The binder covered a long, mostly helical face of FlgN, a flagellar protein from Bacillota, where exposed hydrophobic side chains lay among charged and polar ones. It was a 73-residue minibinder that met this surface mainly through its first and third helices. All structures and outcomes here were computed by a prediction model, and binding was never measured.

Target sequence: MASLMETIIDVLVKEEEAYRLLIELSKKKTPIIINNDLDGLAKITEEEQDVVSEIQKYEKLRMQTMKDIADVTNHTGEELKLPDLIDMMSSRPSEQGQLREIHDKLKVTLDNMKRINEQNRELLQNSIDMVNFEINLLQAARRAPETADYDKGAYSTGSIMGSGTKTFDSRS

Starting binder: MSEESKKLAEAMGGLVEAIAELLKSDNPKIREAVAKIYTPERLKKRMLGFIAAFRIIEGLDNSEKYFKKLEKL

This is the structural model for those sequences.
Amino acid sequence: MASLMETIIDVLVKEEEAYRLLIELSKKKTPIIINNDLDGLAKITEEEQDVVSEIQKYEKLRMQTMKDIADVTNHTGEELKLPDLIDMMSSRPSEQGQLREIHDKLKVTLDNMKRINEQNRELLQNSIDMVNFEINLLQAARRAPETADYDKGAYSTGSIMGSGTKTFDSRS
Amino acid sequence: MSEESKKLAEAMGGLVEAIAELLKSDNPKIREAVAKIYTPERLKKRMLGFIAAFRIIEGLDNSEKYFKKLEKL
């Protein structure tokens, strides 16, 4: 039991550290999105794959360790959750406290990951919206009257089709 | 294919189609203006931007799988 507790605490700590590395990489996605930086995208994708490989290793060890804990505590075949394990450890206050601490850290880290990813999704949606706006401008330009100036200067849509008010590259 | 990827694909296809229609316009002023705005170089850069956006969506979808696993702890 004591060695299983050391193992589960150690793997959770390492797993939380790996998720914090993912958060830092996700923060780097914001300027990549804004600047359409393909070289930066390739580099960050490679770094993410390395961190994901570490997370998968720790998840496998965590899942096996939780299974071993379930077997030792007569919960064989049950999916023990971390709050359940914490509640079971009232007779081992040091280990219980360490589990609570890493559980609280994981929740904060999860909330941060969700926040950063939601921000990146909003930037992507804004980029999609600007493309659709551009399509609408091009469709309006297709319908522009070809008439001479005697109709009215204010009726001309040619000045609207000009691209001087925004840059295409800053939106991708 | 995720919902966001479908929206992005539709936007990319719609943009290419809208440009192509203007390049086929009977009005030579429209054809000339569109060709000056959407040069082959700018179109290539724009398409690479769409590829980048698809890759970022894929990365966000993959990281969401780990959020779900972490929530179940």
């Amino acid at each position: 039991m004591a060695s299983l507790m050391e193992t589960i605490i150690d793997v959770l700590v390492k797993e939380e550290e790996a998720y914090r590395l993912l958060i830092e990489l996700s923060k780097k996605k914001t300027p990549i999105i804004i600047n359409n930086d393909l070289d930066g995208l390739a580099k960050i994708t490679e770094e993410e794959q390395d961190v994901v490989s570490e997370i998968q290793k720790y998840e496998k060890l965590r899942m096996q360790t939780m299974k071993d804990i379930a077997d030792v505590t007569n919960h064989t075949g049950e999916e023990l959750k971390l709050p359940d394990l914490i509640d079971m450890m009232s007779s081992r206050p040091s280990e219980q406290g360490q589990l609570r601490e890493i559980h609280d850290k994981l929740k904060v880290t999860l909330d941060n990951m969700k926040r950063i990813n939601e921000q990146n999704r909003e930037l992507l949606q804004n980029s999609i919206d600007m493309v659709n706006f551009e399509i609408n401008l091009l469709q309006a330009a297709r319908r522009a009257p070809e008439t001479a100036d005697y109709d009215k200067g204010a009726y001309s849509t040619g000045s609207i089709m000009g691209s001087g008010t925004k840059t295409f590259d800053s939106r991708s | 294919m995720s919902e966001e990827s479908k929206k992005l694909a539709e936007a990319m296809g719609g943009l290419v189609e809208a440009i192509a229609e203007l390049l086929k316009s009977d009005n030579p002023k429209i054809r000339e203006a569109v060709a000056k705005i959407y040069t082959p170089e700018r179109l290539k850069k724009r398409m690479l931007g769409f590829i980048a956006a698809f890759r970022i969506i894929e990365g966000l979808d993959n990281s969401e799988k780990y959020f779900k696993k972490l929530e179940k702890l």

Each variant was built on the best design up to that point, the current lead, and compared with it.

## Variant 1: R46W and Y66I

Predicted affinity fell with R46W and Y66I, both in binder helix 3. R46 had formed a salt bridge with target E134, whereas tryptophan lay against target V131, G158 and I160. I66 kept the tyrosine's hydrophobic neighbors and added target M113, but could not hydrogen-bond to target Q56. Binder D61 and S63 also lost polar contacts. The added nonpolar contact apparently did not cover these losses, and the starting design remained the lead.

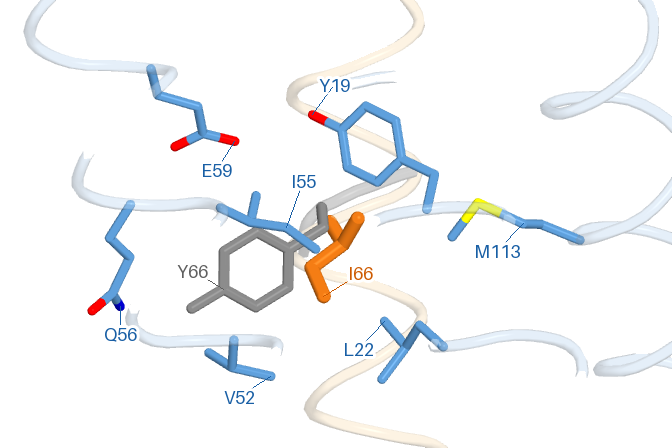
Y66I near target Y19, V52, I55, Q56 and M113, with the old side chain gray, the new one orange and target residues blue. These views use one predicted model apiece and draw its polar contacts as dashes; the discussion ignores those that don't recur across predictions.

## Variant 2: N27E and Y38F

The loop substitutions N27E and Y38F were predicted to destabilize the complex. Position 27, previously without a lasting contact, only grazed target P145 and A148. F38 still rested on target L138 but lacked the hydroxyl that had hydrogen-bonded to target E134. That missing bond was the likelier cost, although neither change was tried alone.

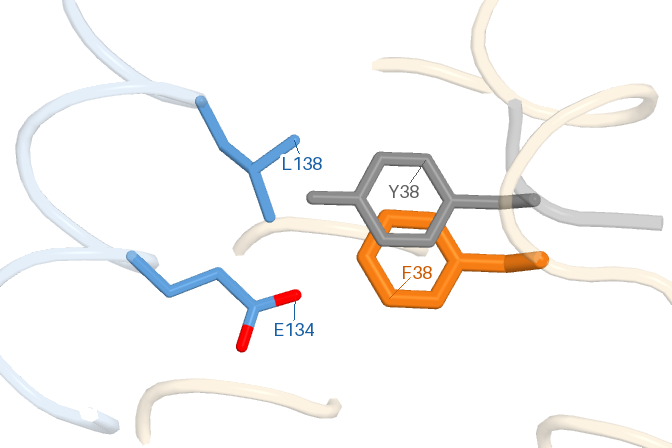
Y38F beside target E134 and L138.

## Variant 3: R46Y and E71K

With R46Y and E71K in helix 3, predicted affinity fell sharply. Y46 touched target G162 and offered target E134 a neutral hydrogen bond in place of the salt bridge. E71 had paired with target K114, but lysine, carrying the same charge as that partner, merely brushed target L110. The binder also shifted on the target, plausibly because ion pairs had gone from widely separated sites.

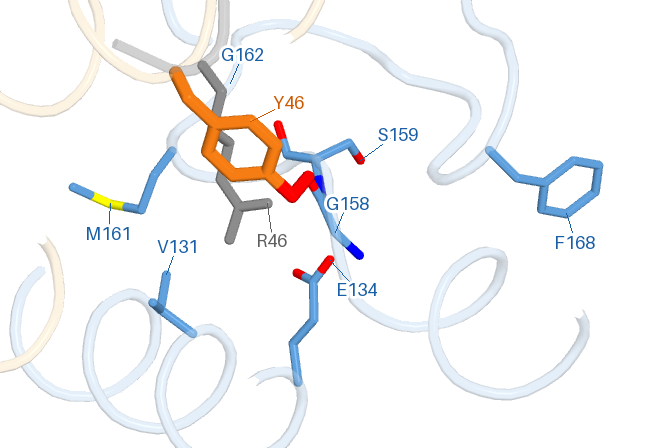
R46Y with target V131, E134, M161 and G162.

## Variant 4: E4D and I37L

E4D in helix 1 and I37L in helix 2 raised predicted affinity. The shorter aspartate gave up nonpolar contact with target R121 but kept the salt bridge. Leucine settled against target M161, where isoleucine had held no consistent contact. That hydrophobic touch may have helped, though the pairing left the credit uncertain. Both substitutions entered the current lead.

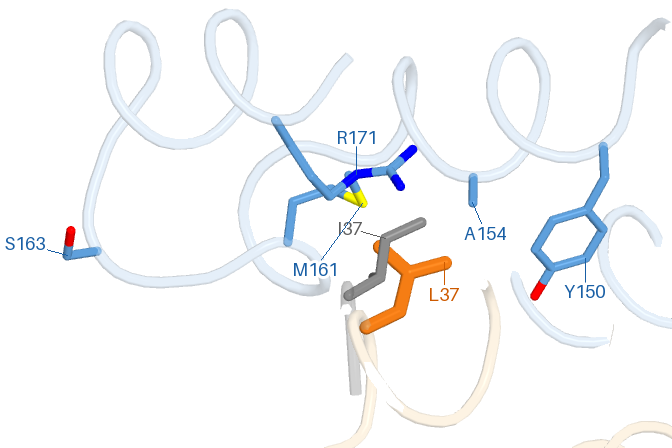
I37L near target Y150, A154 and M161.

## Variant 5: A18W and F67Y

A large drop in predicted affinity followed A18W in helix 1 and F67Y in helix 3. A18 had sat against target L138, while tryptophan reached instead to target I135, Q139 and R142. Y67 kept target M113, left L110 and met K114 and N117. Burying a hydroxyl or accommodating the large indole may have been costly, but the contacts alone did not explain so steep a fall.

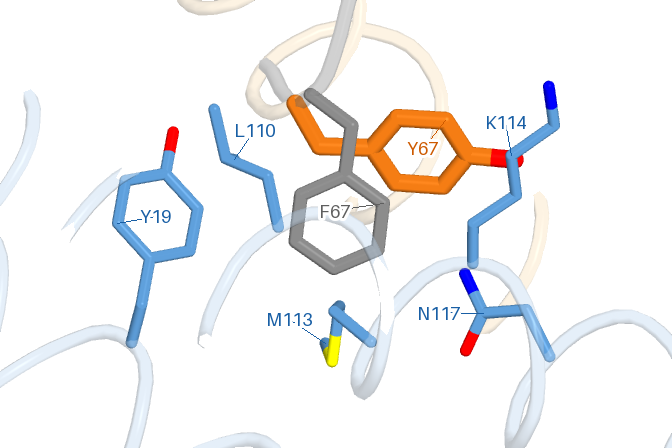
F67Y among target L110, M113, K114 and N117.

## Variant 6: L37I and L73A

Reversing the helix 2 change with L37I, together with L73A at the binder's C-terminus, was predicted to stabilize the complex. I37 gave up target M161 and only skimmed T165. A73 traded leucine's nonpolar contacts with target R62 and L82 for a backbone hydrogen bond to L82. Nearby, binder L70 gained target E15 and R62, and binder F67 bonded through its backbone to target Y19, although binder Y66 lost its bond to target Q56. A smaller terminal residue may have let helix 3 reseat. This variant became the current lead.

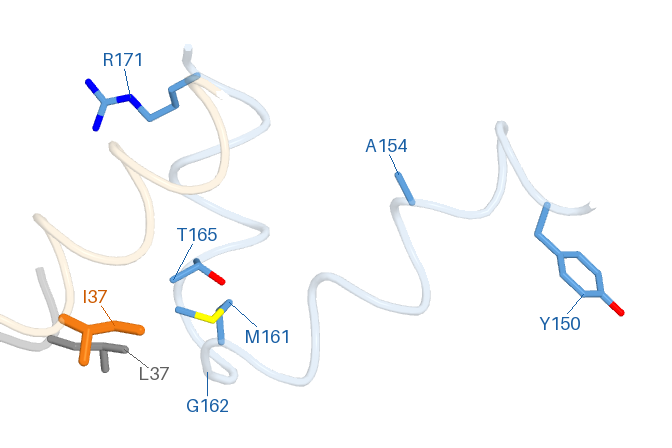
L37I near target M161, G162 and T165.

## Variant 7: D4T and E21Q

Predicted affinity was essentially unchanged by D4T and E21Q in helix 1. Salt bridges from D4 to target R121 and from E21 to target R142 both became hydrogen bonds, and Q21 also leaned against R142. Neutral polar groups thus seemed adequate at these positions, but the lead stayed as it was.

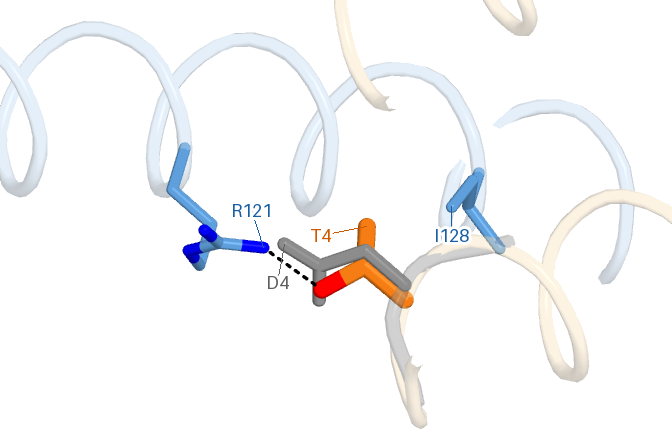
D4T with target R121 and I128.

## Variant 8: A53T and A73Y

Combining A53T in helix 3 with the terminal A73Y lowered predicted affinity. Threonine, like alanine, hardly reached target L124. Y73 kept the backbone bond to target L82 and added contact with target R62, but binder K72 lost its backbone bond to target K81. As with the earlier leucine, bulk at the terminus may have hindered the fit.

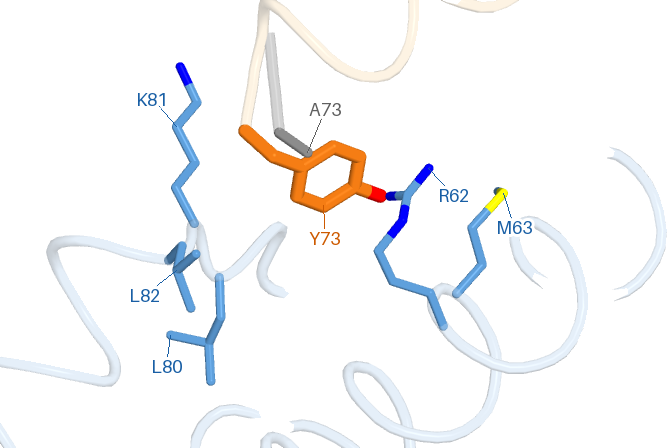
A73Y near target R62, K81 and L82.

## Variant 9: R46Y and S63P

R46Y, this time with S63P in the same helix, was predicted to destabilize the complex greatly. The salt bridge to target E134 again became a hydrogen bond. P63 touched target L22 but forfeited serine's hydrogen bond to target N117, and proline, lacking an amide hydrogen, tends to disrupt helices. The binder shifted, with its I56 leaving target L124 and its Y66 leaving target V52. Either substitution could have contributed.

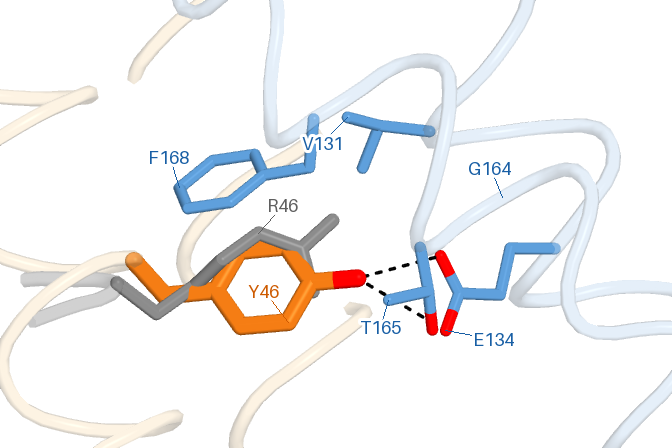
R46Y with target V131, E134 and T165.

## Variant 10: L22V and L60A

Predicted affinity fell steeply when L22V in helix 1 was paired with L60A in helix 3. V22 retained target L138 and R142. L60 had lain across target N117, N120 and R121, whose side chains offer nonpolar surface beneath their polar tips, but alanine reached only N117. The space left behind was the more evident defect.

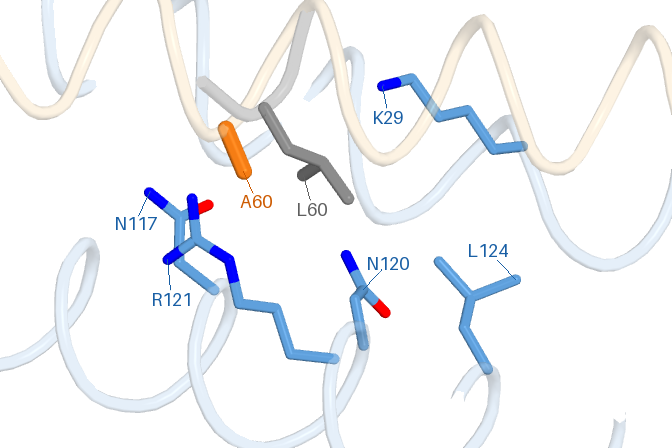
L60A beside target N117, N120 and R121.

## Variant 11: E21I and A53R

Predicted affinity rose with E21I in helix 1 and A53R in helix 3. I21 replaced the salt bridge to target R142 with nonpolar contact. Where A53 had scarcely met target L124, arginine lay along L124 and S127 and hydrogen-bonded to target N36, S127 and the backbone of I33. Its long stem and polar tip suited this mixed surface and probably drove the gain, though it was not tested alone. Both were carried forward, despite binder K69 losing its salt bridge to target E59.

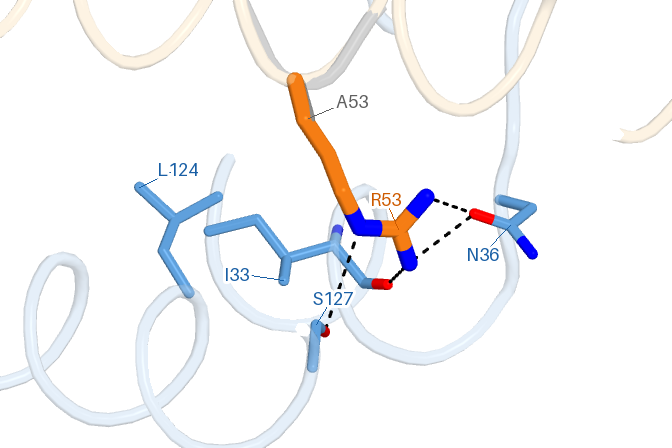
A53R among target I33, N36, L124 and S127.

## Variant 12: A18R and A52V

A18R in helix 1 and A52V in helix 3 left predicted affinity about level. V52 firmed up alanine's faint contact with target L38 and L41 and added N36. R18 kept target L138 and reached Q139, but brought its positive charge close to target R142, which binder I21 no longer touched. Gains and penalties may have cancelled, and neither change was kept.

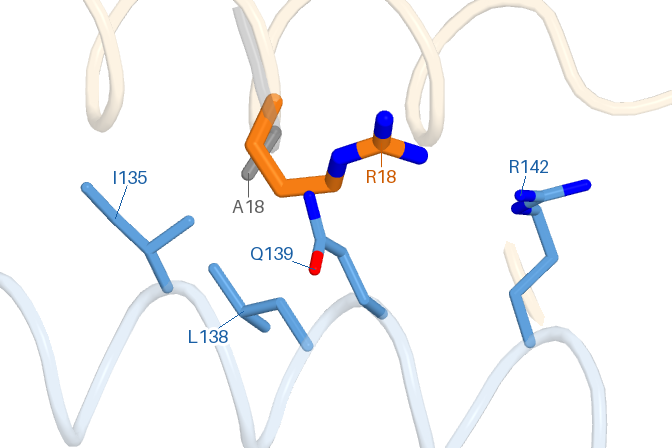
A18R near target L138, Q139 and R142.

## Variant 13: I30V and Y38E

I30V in helix 2 and Y38E in the following loop were predicted to destabilize the complex severely. Valine lost only marginal contact with target A141 and M161. Glutamate, however, lost both the hydrogen bond to target E134 and the ring's contact with target L138, and binder L15 also left E134. An acid was probably a poor match for a site made of a carboxylate and a leucine.

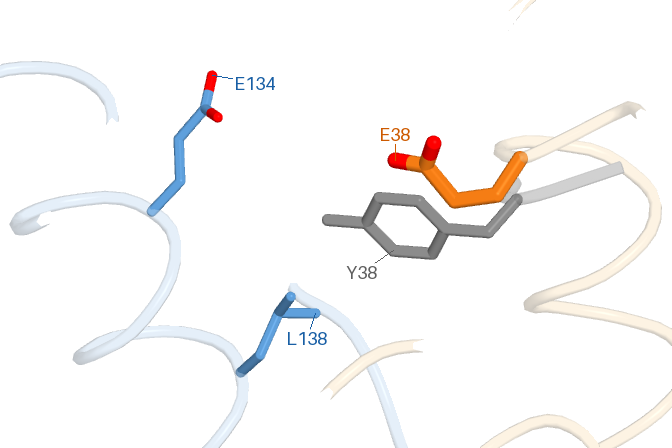
Y38E beside target E134 and L138.

## Variant 14: F50I and A52I

The helix 3 pair F50I and A52I brought predicted affinity down. I52 reached target N36, L38 and L41, as valine had. F50 had covered target V131, but the shorter isoleucine found no lasting partner. Losing that aromatic cover was the simplest explanation, though crowding at position 52 could not be excluded.

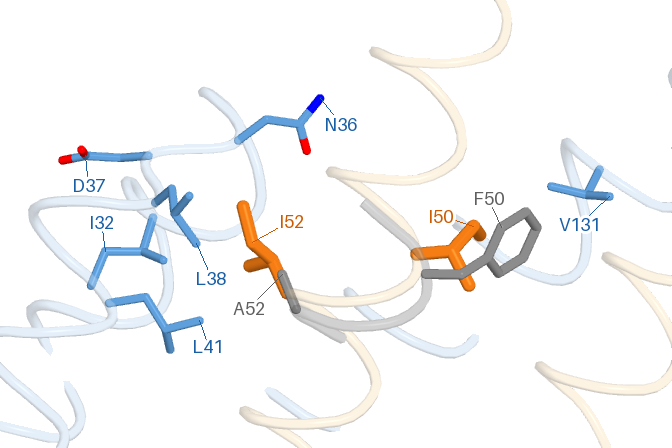
F50I and A52I with target N36, L38, L41 and V131.

## Variant 15: A11M and R53F

With A11M in helix 1 and R53F in helix 3, predicted affinity declined. Methionine extended alanine's contact with target V131 to I128, N132 and I135. F53 kept target L124 and S127 and added I128 and V131, but surrendered all of arginine's hydrogen bonds. Binder L15 lost target V131 and E134, and binder D4 its salt bridge. The new side chains may have crowded the same patch while leaving polar groups unpartnered.

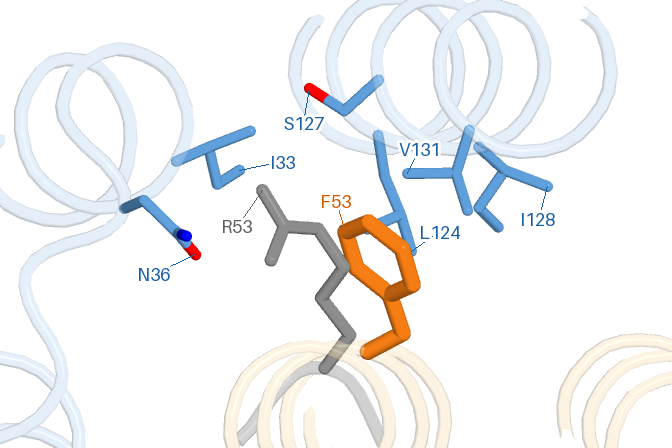
R53F with target I33, N36, L124, S127, I128 and V131.

## Variant 16: A18F and L60F

A18F in helix 1 and L60F in helix 3 produced a large fall in predicted affinity. F18 spread from target L138 to Q139 and R142. F60 kept target N117 but left N120 and R121 for I23, S26, M113 and I116. Meanwhile binder Y38 lost its bond to target E134, and binder R53 its bonds to target I33 and S127. The rings seemingly made room for themselves at the expense of established contacts.

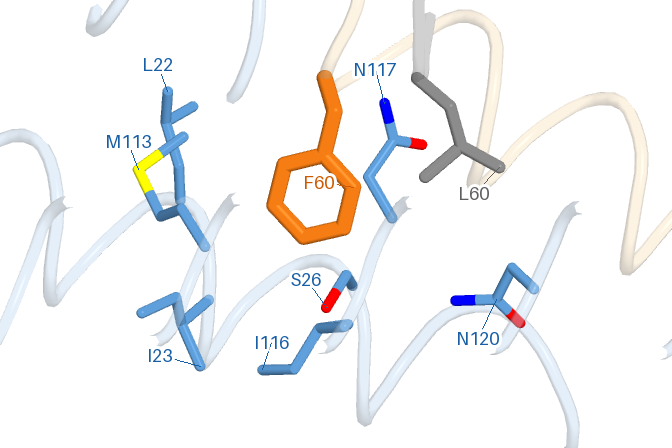
L60F among target I23, S26, M113, I116, N117 and N120.

## The resulting design

Variant 11 was the best overall. It carried E4D, E21I, A53R and L73A, with a confidently modelled interface and a predicted affinity far above the starting design's.

Final binder: MSEDSKKLAEAMGGLVEAIAILLKSDNPKIREAVAKIYTPERLKKRMLGFIARFRIIEGLDNSEKYFKKLEKA

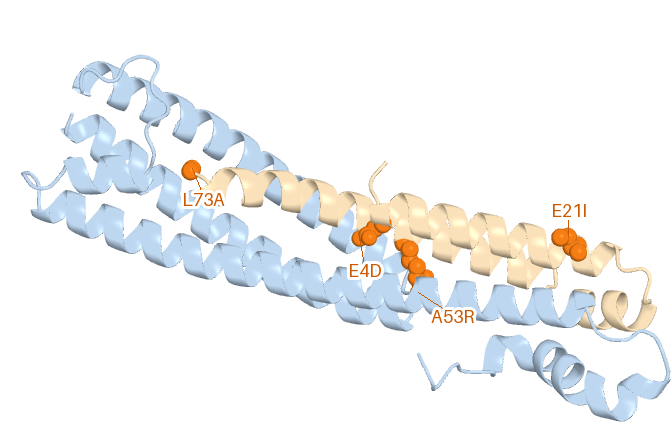
The final complex, with the target pale blue, the binder pale orange and side chains that differ from the start as orange spheres.

## What this target wants

Because substitutions came in pairs, preferences at single positions remain inferences. The predictions favored supplying target E134 with both an arginine at binder position 46 and a tyrosine at 38, whose ring also covered target L138. At binder position 53 they favored a long hydrogen-bond donor reaching target I33, N36 and S127.

The favored hydrophobic contacts were closely sized: binder F50 on target V131, binder L60 across target N117, N120 and R121, and binder L15 and L22 along the target helix from V131 to R142. Farther along helix 3, the best design retained binder S63 at target N117, Y66 at Q56, F67 and L70 around Y19, and E71 opposite K114. A small residue at binder position 73 went with backbone bonding to target K81 and L82, while positions 4 and 21 tolerated neutral side chains.

The predictions argued against aromatic residues at binder position 18, shrinking or enlarging L60, proline within helix 3, and like charges facing target E134 or K114. Added bulk tended to accompany lower predicted affinity when existing hydrogen bonds or salt bridges were lost with it.